# Nanobody substitutions at the surface of a Pasteurellaceae PRD domain

The nanobody covered a largely helical surface, bordered by loops, on a PRD domain-containing protein from Pasteurellaceae. All structures were computed, and effects on binding were inferred from those models rather than measured.

Target sequence: MDIQSHLKMLQVRKLIDEQIVEIVFNAQDHLAQHWHVDVNTMQVQTLLVHLANALGRIKRQHCASPLHKDFQIKIQSAVCFPVVSAMHQDILDLIPFPIPDNEQTYFLANYYSLLLDQPDILKKCN

Starting nanobody sequence: QVQLQESGGGLVQAGGSLRLSCAASGRTDRIKVIGWFRQAPGKEREFVTAIIWSDGSTNYADSVKGRFTISRDNAKNTAYLQMNSLKPEDTAVYYCAGDLGLWYTDEDDYDYWGQGTQVTVSS

Folding the sequences together gives this model.
Amino acid sequence: MDIQSHLKMLQVRKLIDEQIVEIVFNAQDHLAQHWHVDVNTMQVQTLLVHLANALGRIKRQHCASPLHKDFQIKIQSAVCFPVVSAMHQDILDLIPFPIPDNEQTYFLANYYSLLLDQPDILKKCN
Amino acid sequence: QVQLQESGGGLVQAGGSLRLSCAASGRTDRIKVIGWFRQAPGKEREFVTAIIWSDGSTNYADSVKGRFTISRDNAKNTAYLQMNSLKPEDTAVYYCAGDLGLWYTDEDDYDYWGQGTQVTVSS
Repeated sequence: MDIQSHLKMLQVRKLIDEQIVEIVFNAQDHLAQHWHVDVNTMQVQTLLVHLANALGRIKRQHCASPLHKDFQIKIQSAVCFPVVSAMHQDILDLIPFPIPDNEQTYFLANYYSLLLDQPDILKKCN
Repeated sequence: QVQLQESGGGLVQAGGSLRLSCAASGRTDRIKVIGWFRQAPGKEREFVTAIIWSDGSTNYADSVKGRFTISRDNAKNTAYLQMNSLKPEDTAVYYCAGDLGLWYTDEDDYDYWGQGTQVTVSS
């Protein structure tokens, strides 16, 4: 299912609103234009839909259980973590409401996974 | 483009054990997480457990900690749920779920679902 159809389904189910859809497409554009991410991969499209889902539950005052601590430490210790952190901050700046720490652990994990899948981003950054 | 198929469900007496399997096929090299959810009659589907494929990290719902164990077999592209010390309250349809991202405790974060396998625990 493509991202437009998936986001529409979430809107029909009242899990996300138009503000969240707008944030998600702005995040996609930023990842493509600033970070040179290939946003057409299924992994990136999945990441964006799940960002929408997370923002929806945060607005309903729910959040996911935190990412397992050992995996958090692995991510924080990675050589690429400064890039992971910078991507995270860029996307946070697009979101006009606070994000709980538990959800931020998943944001970081997904940017980490993205860089492992598209390592050429590290060559193109700077 | 990932297909998931559960097997191993059935009827078991309280205190017994079952092992469920979730066989993945298709483009399985991109799966980042496999999870198990369950749905009892008249209840909402709930998270049971998940495993991160790359490093084997696990998470368990409190109601199953110490009784259930998730594991994986990379050669067979299969995740397993070992269920021990079963209780009547474990009666449910068990669903295997998979995803290409790492948002593994919320059912809405899973894109791929099996059709489910019934587990019935008699008292």

Numbering is sequential along each chain and follows no antibody scheme. The binder's CDR3 supplied most of the starting interface, with Trp103 against the target's His50, Ala54, Tyr106, Phe107 and Asn110, and nearby aspartates paired with the target's Arg13 and Arg57. Each trial altered the best binder so far, termed the parent, which was retained unless the variant improved on it.

## Trial 1: Leu102Tyr + Tyr104Phe

Leu102Tyr + Tyr104Phe made no appreciable difference to predicted binding. In CDR3, Tyr102 preserved leucine's contacts with the target's Phe71, Ala109 and Asn110 and also reached Ser113. Phe104, lacking the hydroxyl, lost the hydrogen bond to the target's His68 backbone but lay against Leu67 and Tyr106. The binder's Asp99 also lost its hold on the target's His50. Gains and losses may have cancelled, and the parent was retained.

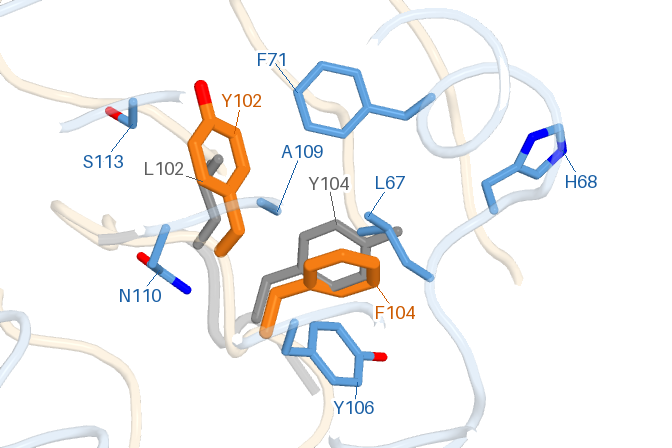
Leu102Tyr + Tyr104Phe near the target's Leu67, His68, Phe71 and Ser113, with old side chains gray, new ones orange and target residues blue. These views use one predicted model apiece and draw its polar contacts as dashes; only those that persist from model to model count as bonds in the text.

## Trial 2: Thr105Glu

The Thr105Glu variant was predicted to bind more avidly than the parent. This CDR3 threonine had only grazed the target's Ala64, Ser65 and Tyr106. Glutamate rested against Ser65 and hydrogen-bonded to both its side chain and backbone, suggesting that the longer polar residue bridged a gap to the target loop. The variant became the parent.

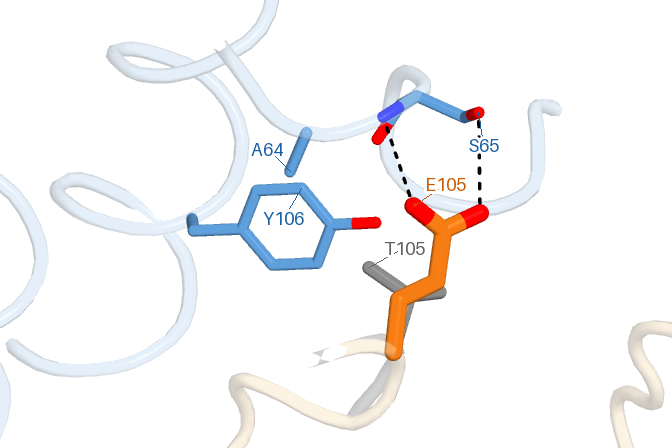
Thr105Glu beside the target's Ala64, Ser65 and Tyr106.

## Trial 3: Tyr104Ser

Under Tyr104Ser, predicted affinity fell sharply. In the current parent, the binder's Tyr104 lay against the target's Tyr106 and hydrogen-bonded to it. With serine, the complex could not be modelled reliably. A hydroxyl on so short a side chain probably could not replace the ring's reach and surface.

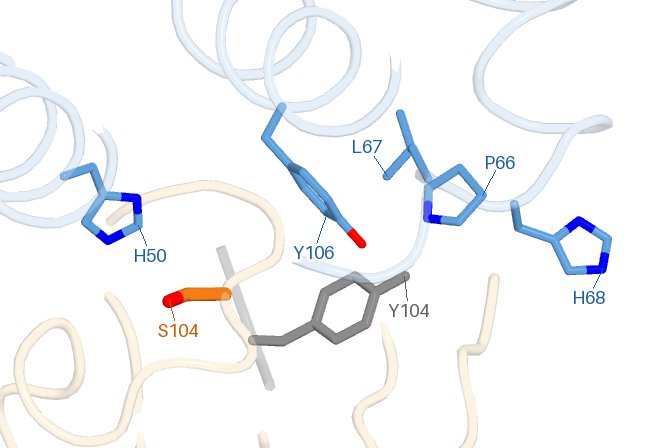
Tyr104Ser near the target's Leu67, His68 and Tyr106.

## Trial 4: Thr58Val + Leu102Thr

Thr58Val + Leu102Thr made predicted binding much weaker. Thr58, in CDR2, had been marginally in contact with the target's His68, whereas Leu102 lay against Phe71 and Ala109 and made a backbone hydrogen bond to Asn110. No dependable complex emerged. Placing a shorter, polar residue at that nonpolar patch was the likelier cause, although neither substitution was tested alone.

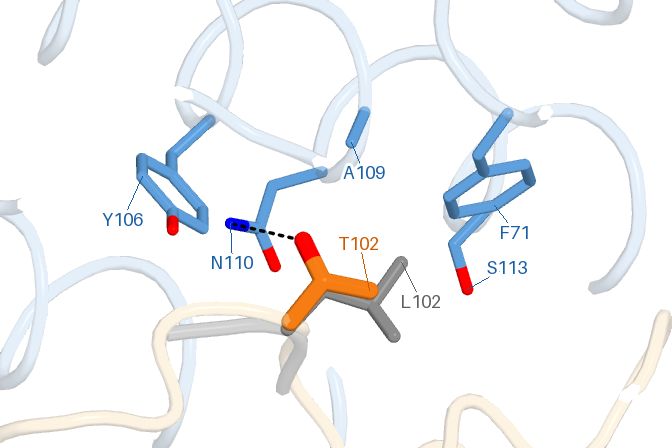
Leu102Thr near the target's Phe71, Ala109 and Asn110.

## Trial 5: Tyr104Phe + Asp109Lys

The Tyr104Phe + Asp109Lys variant was expected to bind far less avidly than the parent. Its placement on the target was uncertain. The binder's Asp109 had formed a salt bridge with the target's Arg57 and hydrogen bonds with His50 and Asn53, and lysine would bring like charges together. Phe104 could not keep the hydrogen bond to the target's Tyr106, but had been accommodated in trial 1, which pointed to the charge reversal.

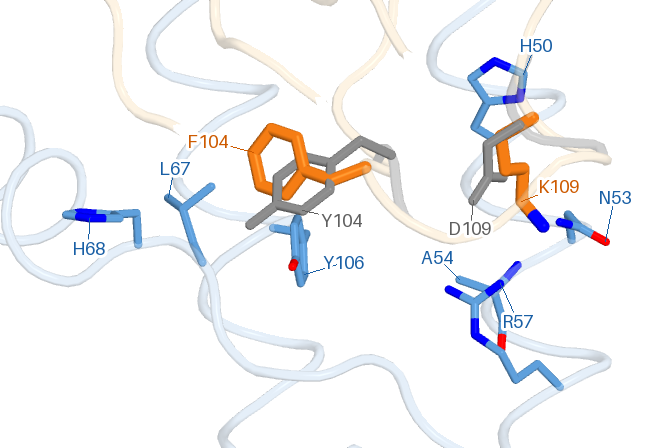
Tyr104Phe + Asp109Lys laid onto the parent's pose, near the target's His50, Asn53, Arg57 and Tyr106.

## Trial 6: Glu105Ile + Asp109Asn

With Glu105Ile + Asp109Asn, computed affinity dropped steeply. The variant had no credible binding arrangement. Isoleucine could not reproduce glutamate's hydrogen bonds to the target's Ser65, and neutral asparagine could not sustain the salt bridge to Arg57. Either loss, or both, could have been responsible.

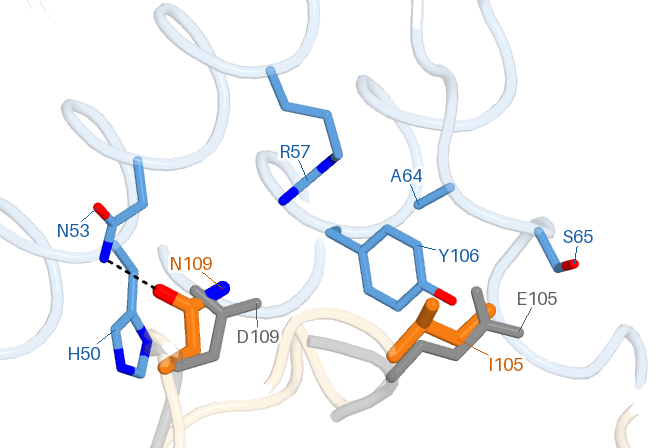
Glu105Ile + Asp109Asn near the target's Asn53, Arg57 and Ser65.

## Trial 7: Asp108Asn + Asp111Asn

Asp108Asn + Asp111Asn was predicted to strengthen binding. At CDR3 position 108, a hydrogen bond to the target's Arg13 replaced the salt bridge. Residue 111 remained at the fringe of the target's His6, Thr46 and His50. The binder's Arg30 gained contact with the target's Met42, Leu100 shifted from Thr46 to Gln43, and Trp103 lost a hydrogen bond to Glu103. These changes did not clearly explain the gain, though reduced charge crowding in the acidic CDR3 may have helped. Both substitutions were carried forward.

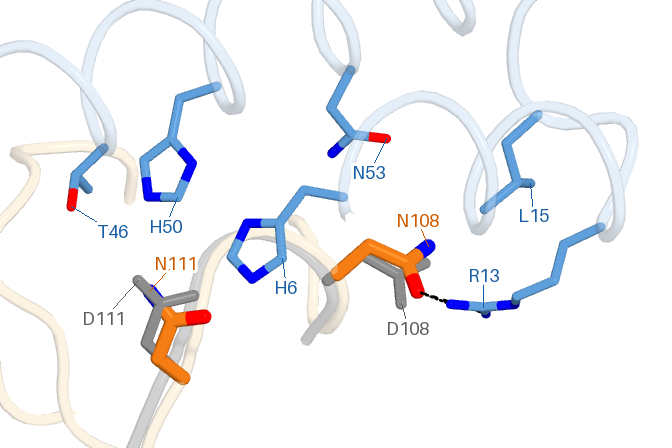
Asp108Asn + Asp111Asn near the target's His6, Arg13, Thr46 and His50.

## Trial 8: Ile31Leu + Leu102Pro

The Ile31Leu + Leu102Pro variant was predicted to bind less avidly than the parent. Neither residue at CDR1 position 31 engaged the target consistently. Pro102 touched the target's Leu67, Tyr106 and Ala109 but lost Phe71 and, having no amide hydrogen, the backbone hydrogen bond to Asn110. The binder's Ile52 also left Phe71. These losses apparently outweighed gains that included a salt bridge between the binder's Arg30 and the target's Asp117.

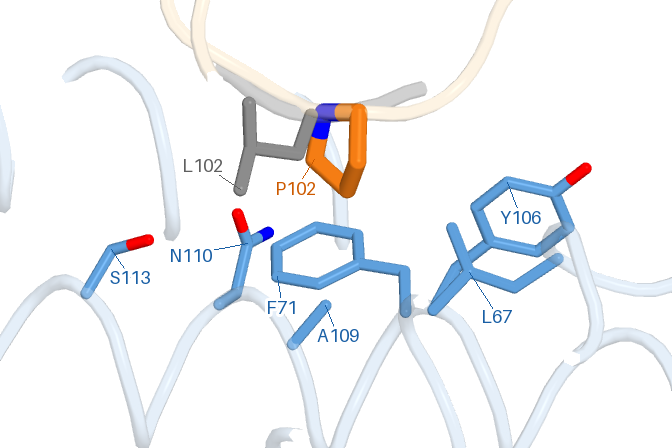
Leu102Pro among the target's Leu67, Phe71, Tyr106, Ala109 and Asn110.

## Trial 9: Gly101Leu + Tyr104Trp

Under Gly101Leu + Tyr104Trp, modelled affinity declined greatly. The CDR3 glycine had only skirted the target, whereas Leu101 pressed against its Gln43, Thr46, Leu47 and His50. Trp104 kept the target's Tyr106 but lost Leu67. Between them, the binder's Leu102 lost its contact with Ala109 and its hydrogen bond to Asn110, suggesting that added bulk at one or both positions displaced the loop.

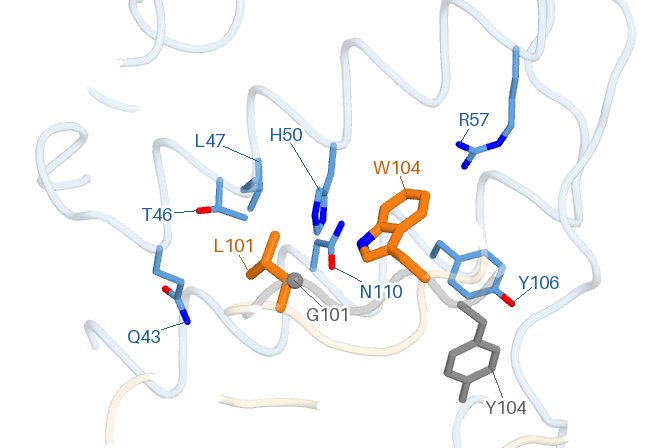
Gly101Leu + Tyr104Trp near the target's Gln43, Thr46, Leu47, His50 and Tyr106.

## Trial 10: Arg30Ser + Glu105Thr

Arg30Ser + Glu105Thr weakened predicted binding. In CDR1, serine gave up arginine's contact with the target's Met42. Restoring threonine at position 105 removed the hydrogen bonds to the target's Ser65 and left only glancing contact with that loop. This agreed with trial 2, although Arg30Ser may have contributed.

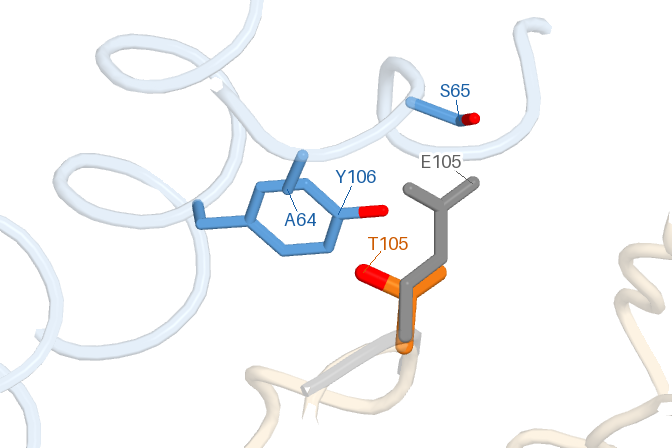
Glu105Thr beside the target's Ala64, Ser65 and Tyr106.

## Trial 11: Asp99His + Asn108Leu

The Asp99His + Asn108Leu variant was expected to bind much less avidly than the parent. It could not be positioned with confidence. In CDR3, Asp99 had hydrogen-bonded to the target's His50, and Asn108 to Arg13. A bulkier histidine might have fitted poorly against His50, and leucine's side chain cannot form hydrogen bonds, but this trial did not separate the effects.

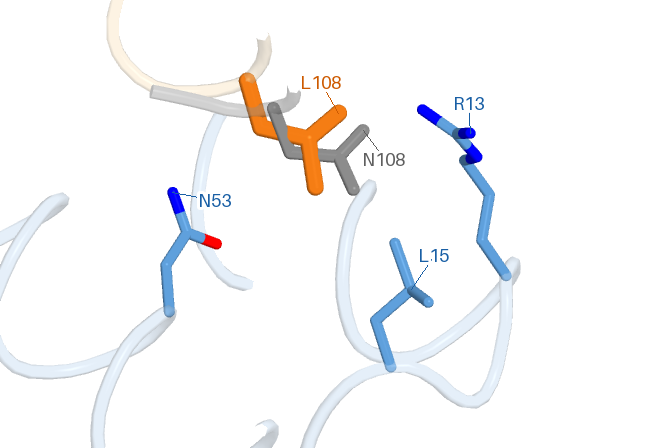
Asn108Leu near the target's Arg13, Leu15 and Asn53.

## Trial 12: Gly101Ser + Asn108Leu

With Gly101Ser + Asn108Leu, predicted affinity rose. Leu108 exchanged the hydrogen bond to the target's Arg13 for close contact with Leu15 and Asn53, plausibly burying nonpolar surface. Ser101, like glycine, touched the target only lightly. The binder's Asp99, Leu100 and Trp103 gained contact with the target's His50, Thr46 and Leu47, respectively, while Arg30 left Met42 and Asp109 sat less closely against His50.

Neither substitution could be credited alone, but the accommodation of Leu108 implicated Asp99His in trial 11. The variant became the parent.

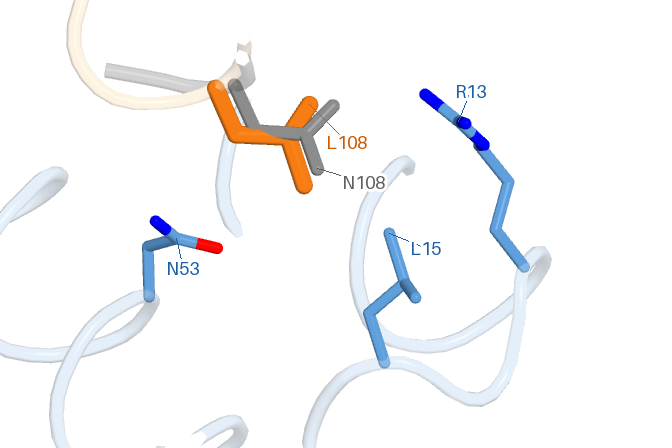
Asn108Leu with the target's Arg13, Leu15 and Asn53.

## Trial 13: Asp99Leu + Leu102Pro

Asp99Leu + Leu102Pro made predicted binding far weaker. No reliable complex was obtained. Leu99 could not maintain aspartate's hydrogen bond to the target's His50, nor Pro102 the backbone bond to Asn110. Proline had been less damaging in trial 8, so losing Asp99 probably added to the effect, although the parents differed.

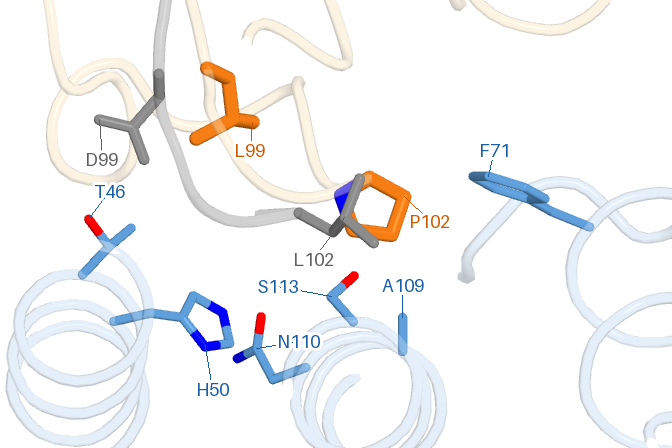
Asp99Leu + Leu102Pro near the target's His50, Phe71, Ala109 and Asn110.

## Trial 14: Leu102Pro + Trp103Leu

The Leu102Pro + Trp103Leu variant was predicted to bind far less avidly than the parent. Its binding mode was unresolved. The binder's Trp103 had nestled among the target's Leu47, His50, Leu51, Ala54, Tyr106, Phe107 and Asn110. Leucine would probably underfill this pocket, while proline removed the adjacent backbone hydrogen bond donor.

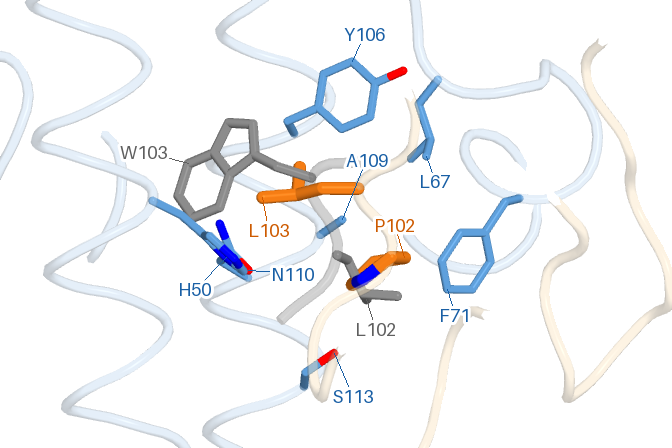
Leu102Pro + Trp103Leu near the target's His50, Phe71, Tyr106 and Asn110.

## Trial 15: Asp99Leu + Trp103Leu

Under Asp99Leu + Trp103Leu, computed affinity fell markedly. The models again gave no trustworthy placement. Both original residues had engaged the target's His50, aspartate through a hydrogen bond and tryptophan through its ring, so the pair probably undermined the same part of the interface.

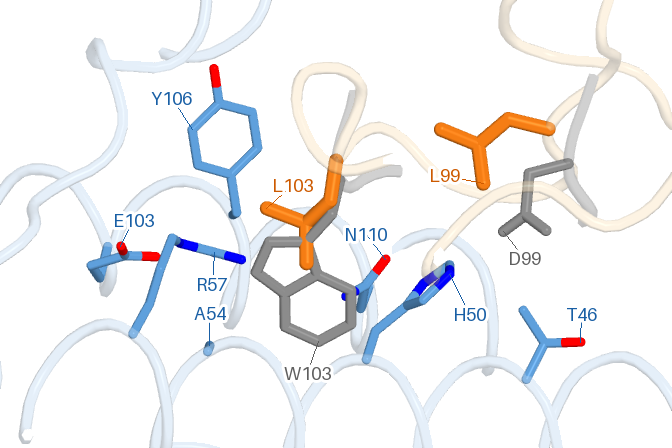
Asp99Leu + Trp103Leu near the target's His50, Ala54, Tyr106 and Asn110.

## Trial 16: Trp103Leu

Trp103Leu alone was predicted to weaken binding greatly. Even with the binder's Asp99 and Leu102 intact, no convincing complex could be modelled. Hydrophobicity thus seemed insufficient without the broad indole ring spanning the target's His50 and Tyr106 helices. This substitution could by itself account for the results of trials 14 and 15.

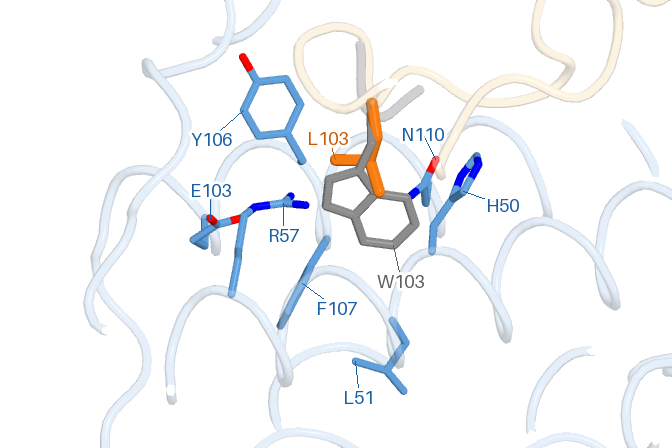
Trp103Leu among the target's His50, Leu51, Tyr106, Phe107 and Asn110.

## Final design

The best design was that of trial 12, which differed from the start by Gly101Ser + Thr105Glu + Asp108Leu + Asp111Asn. Its interface was modelled with confidence, and its predicted binding was far stronger than that of the starting nanobody.

Final nanobody sequence: QVQLQESGGGLVQAGGSLRLSCAASGRTDRIKVIGWFRQAPGKEREFVTAIIWSDGSTNYADSVKGRFTISRDNAKNTAYLQMNSLKPEDTAVYYCAGDLSLWYEDELDYNYWGQGTQVTVSS

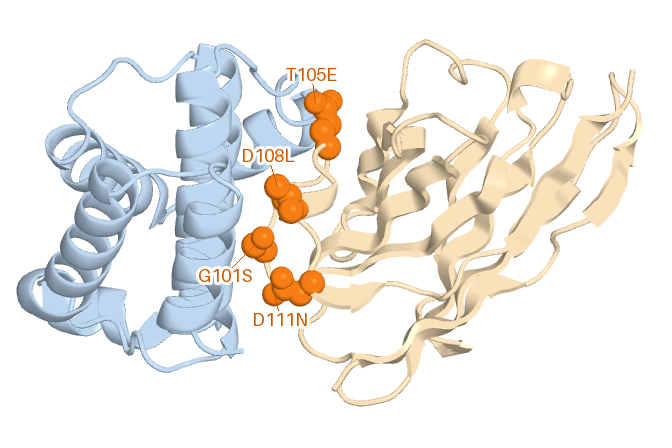
The whole final complex, with the target pale blue, the binder pale orange and side chains that differ from the start as orange spheres.

## What the target wants from a binder

The predictions favored a CDR3 anchored by Trp103 in the pocket around the target's His50, Tyr106 and Phe107. Beside it, they favored a sizeable, largely nonpolar residue at 102 against the target's Phe71 and Ala109, with a backbone amide available to Asn110, and a tyrosine-sized ring at 104 against Leu67 and Tyr106.

Acidic residues were favored where they had specific partners: Asp99 with the target's His50, Glu105 with Ser65, and Asp109 with Arg57. Charge appeared dispensable at 111 and at 108, where leucine met the target's Leu15, and position 101 accommodated glycine or serine. The salt bridges from the binder's Lys32 and Asp106 to the target's Asp117 and Arg57, respectively, persisted but were never tested.

The predictions argued most directly against replacing Trp103 with leucine or Tyr104 with serine. Evidence from paired substitutions also disfavored proline or threonine at 102, replacing Asp99, neutralizing or reversing the charge at 109, and enlarging 101 and 104 together.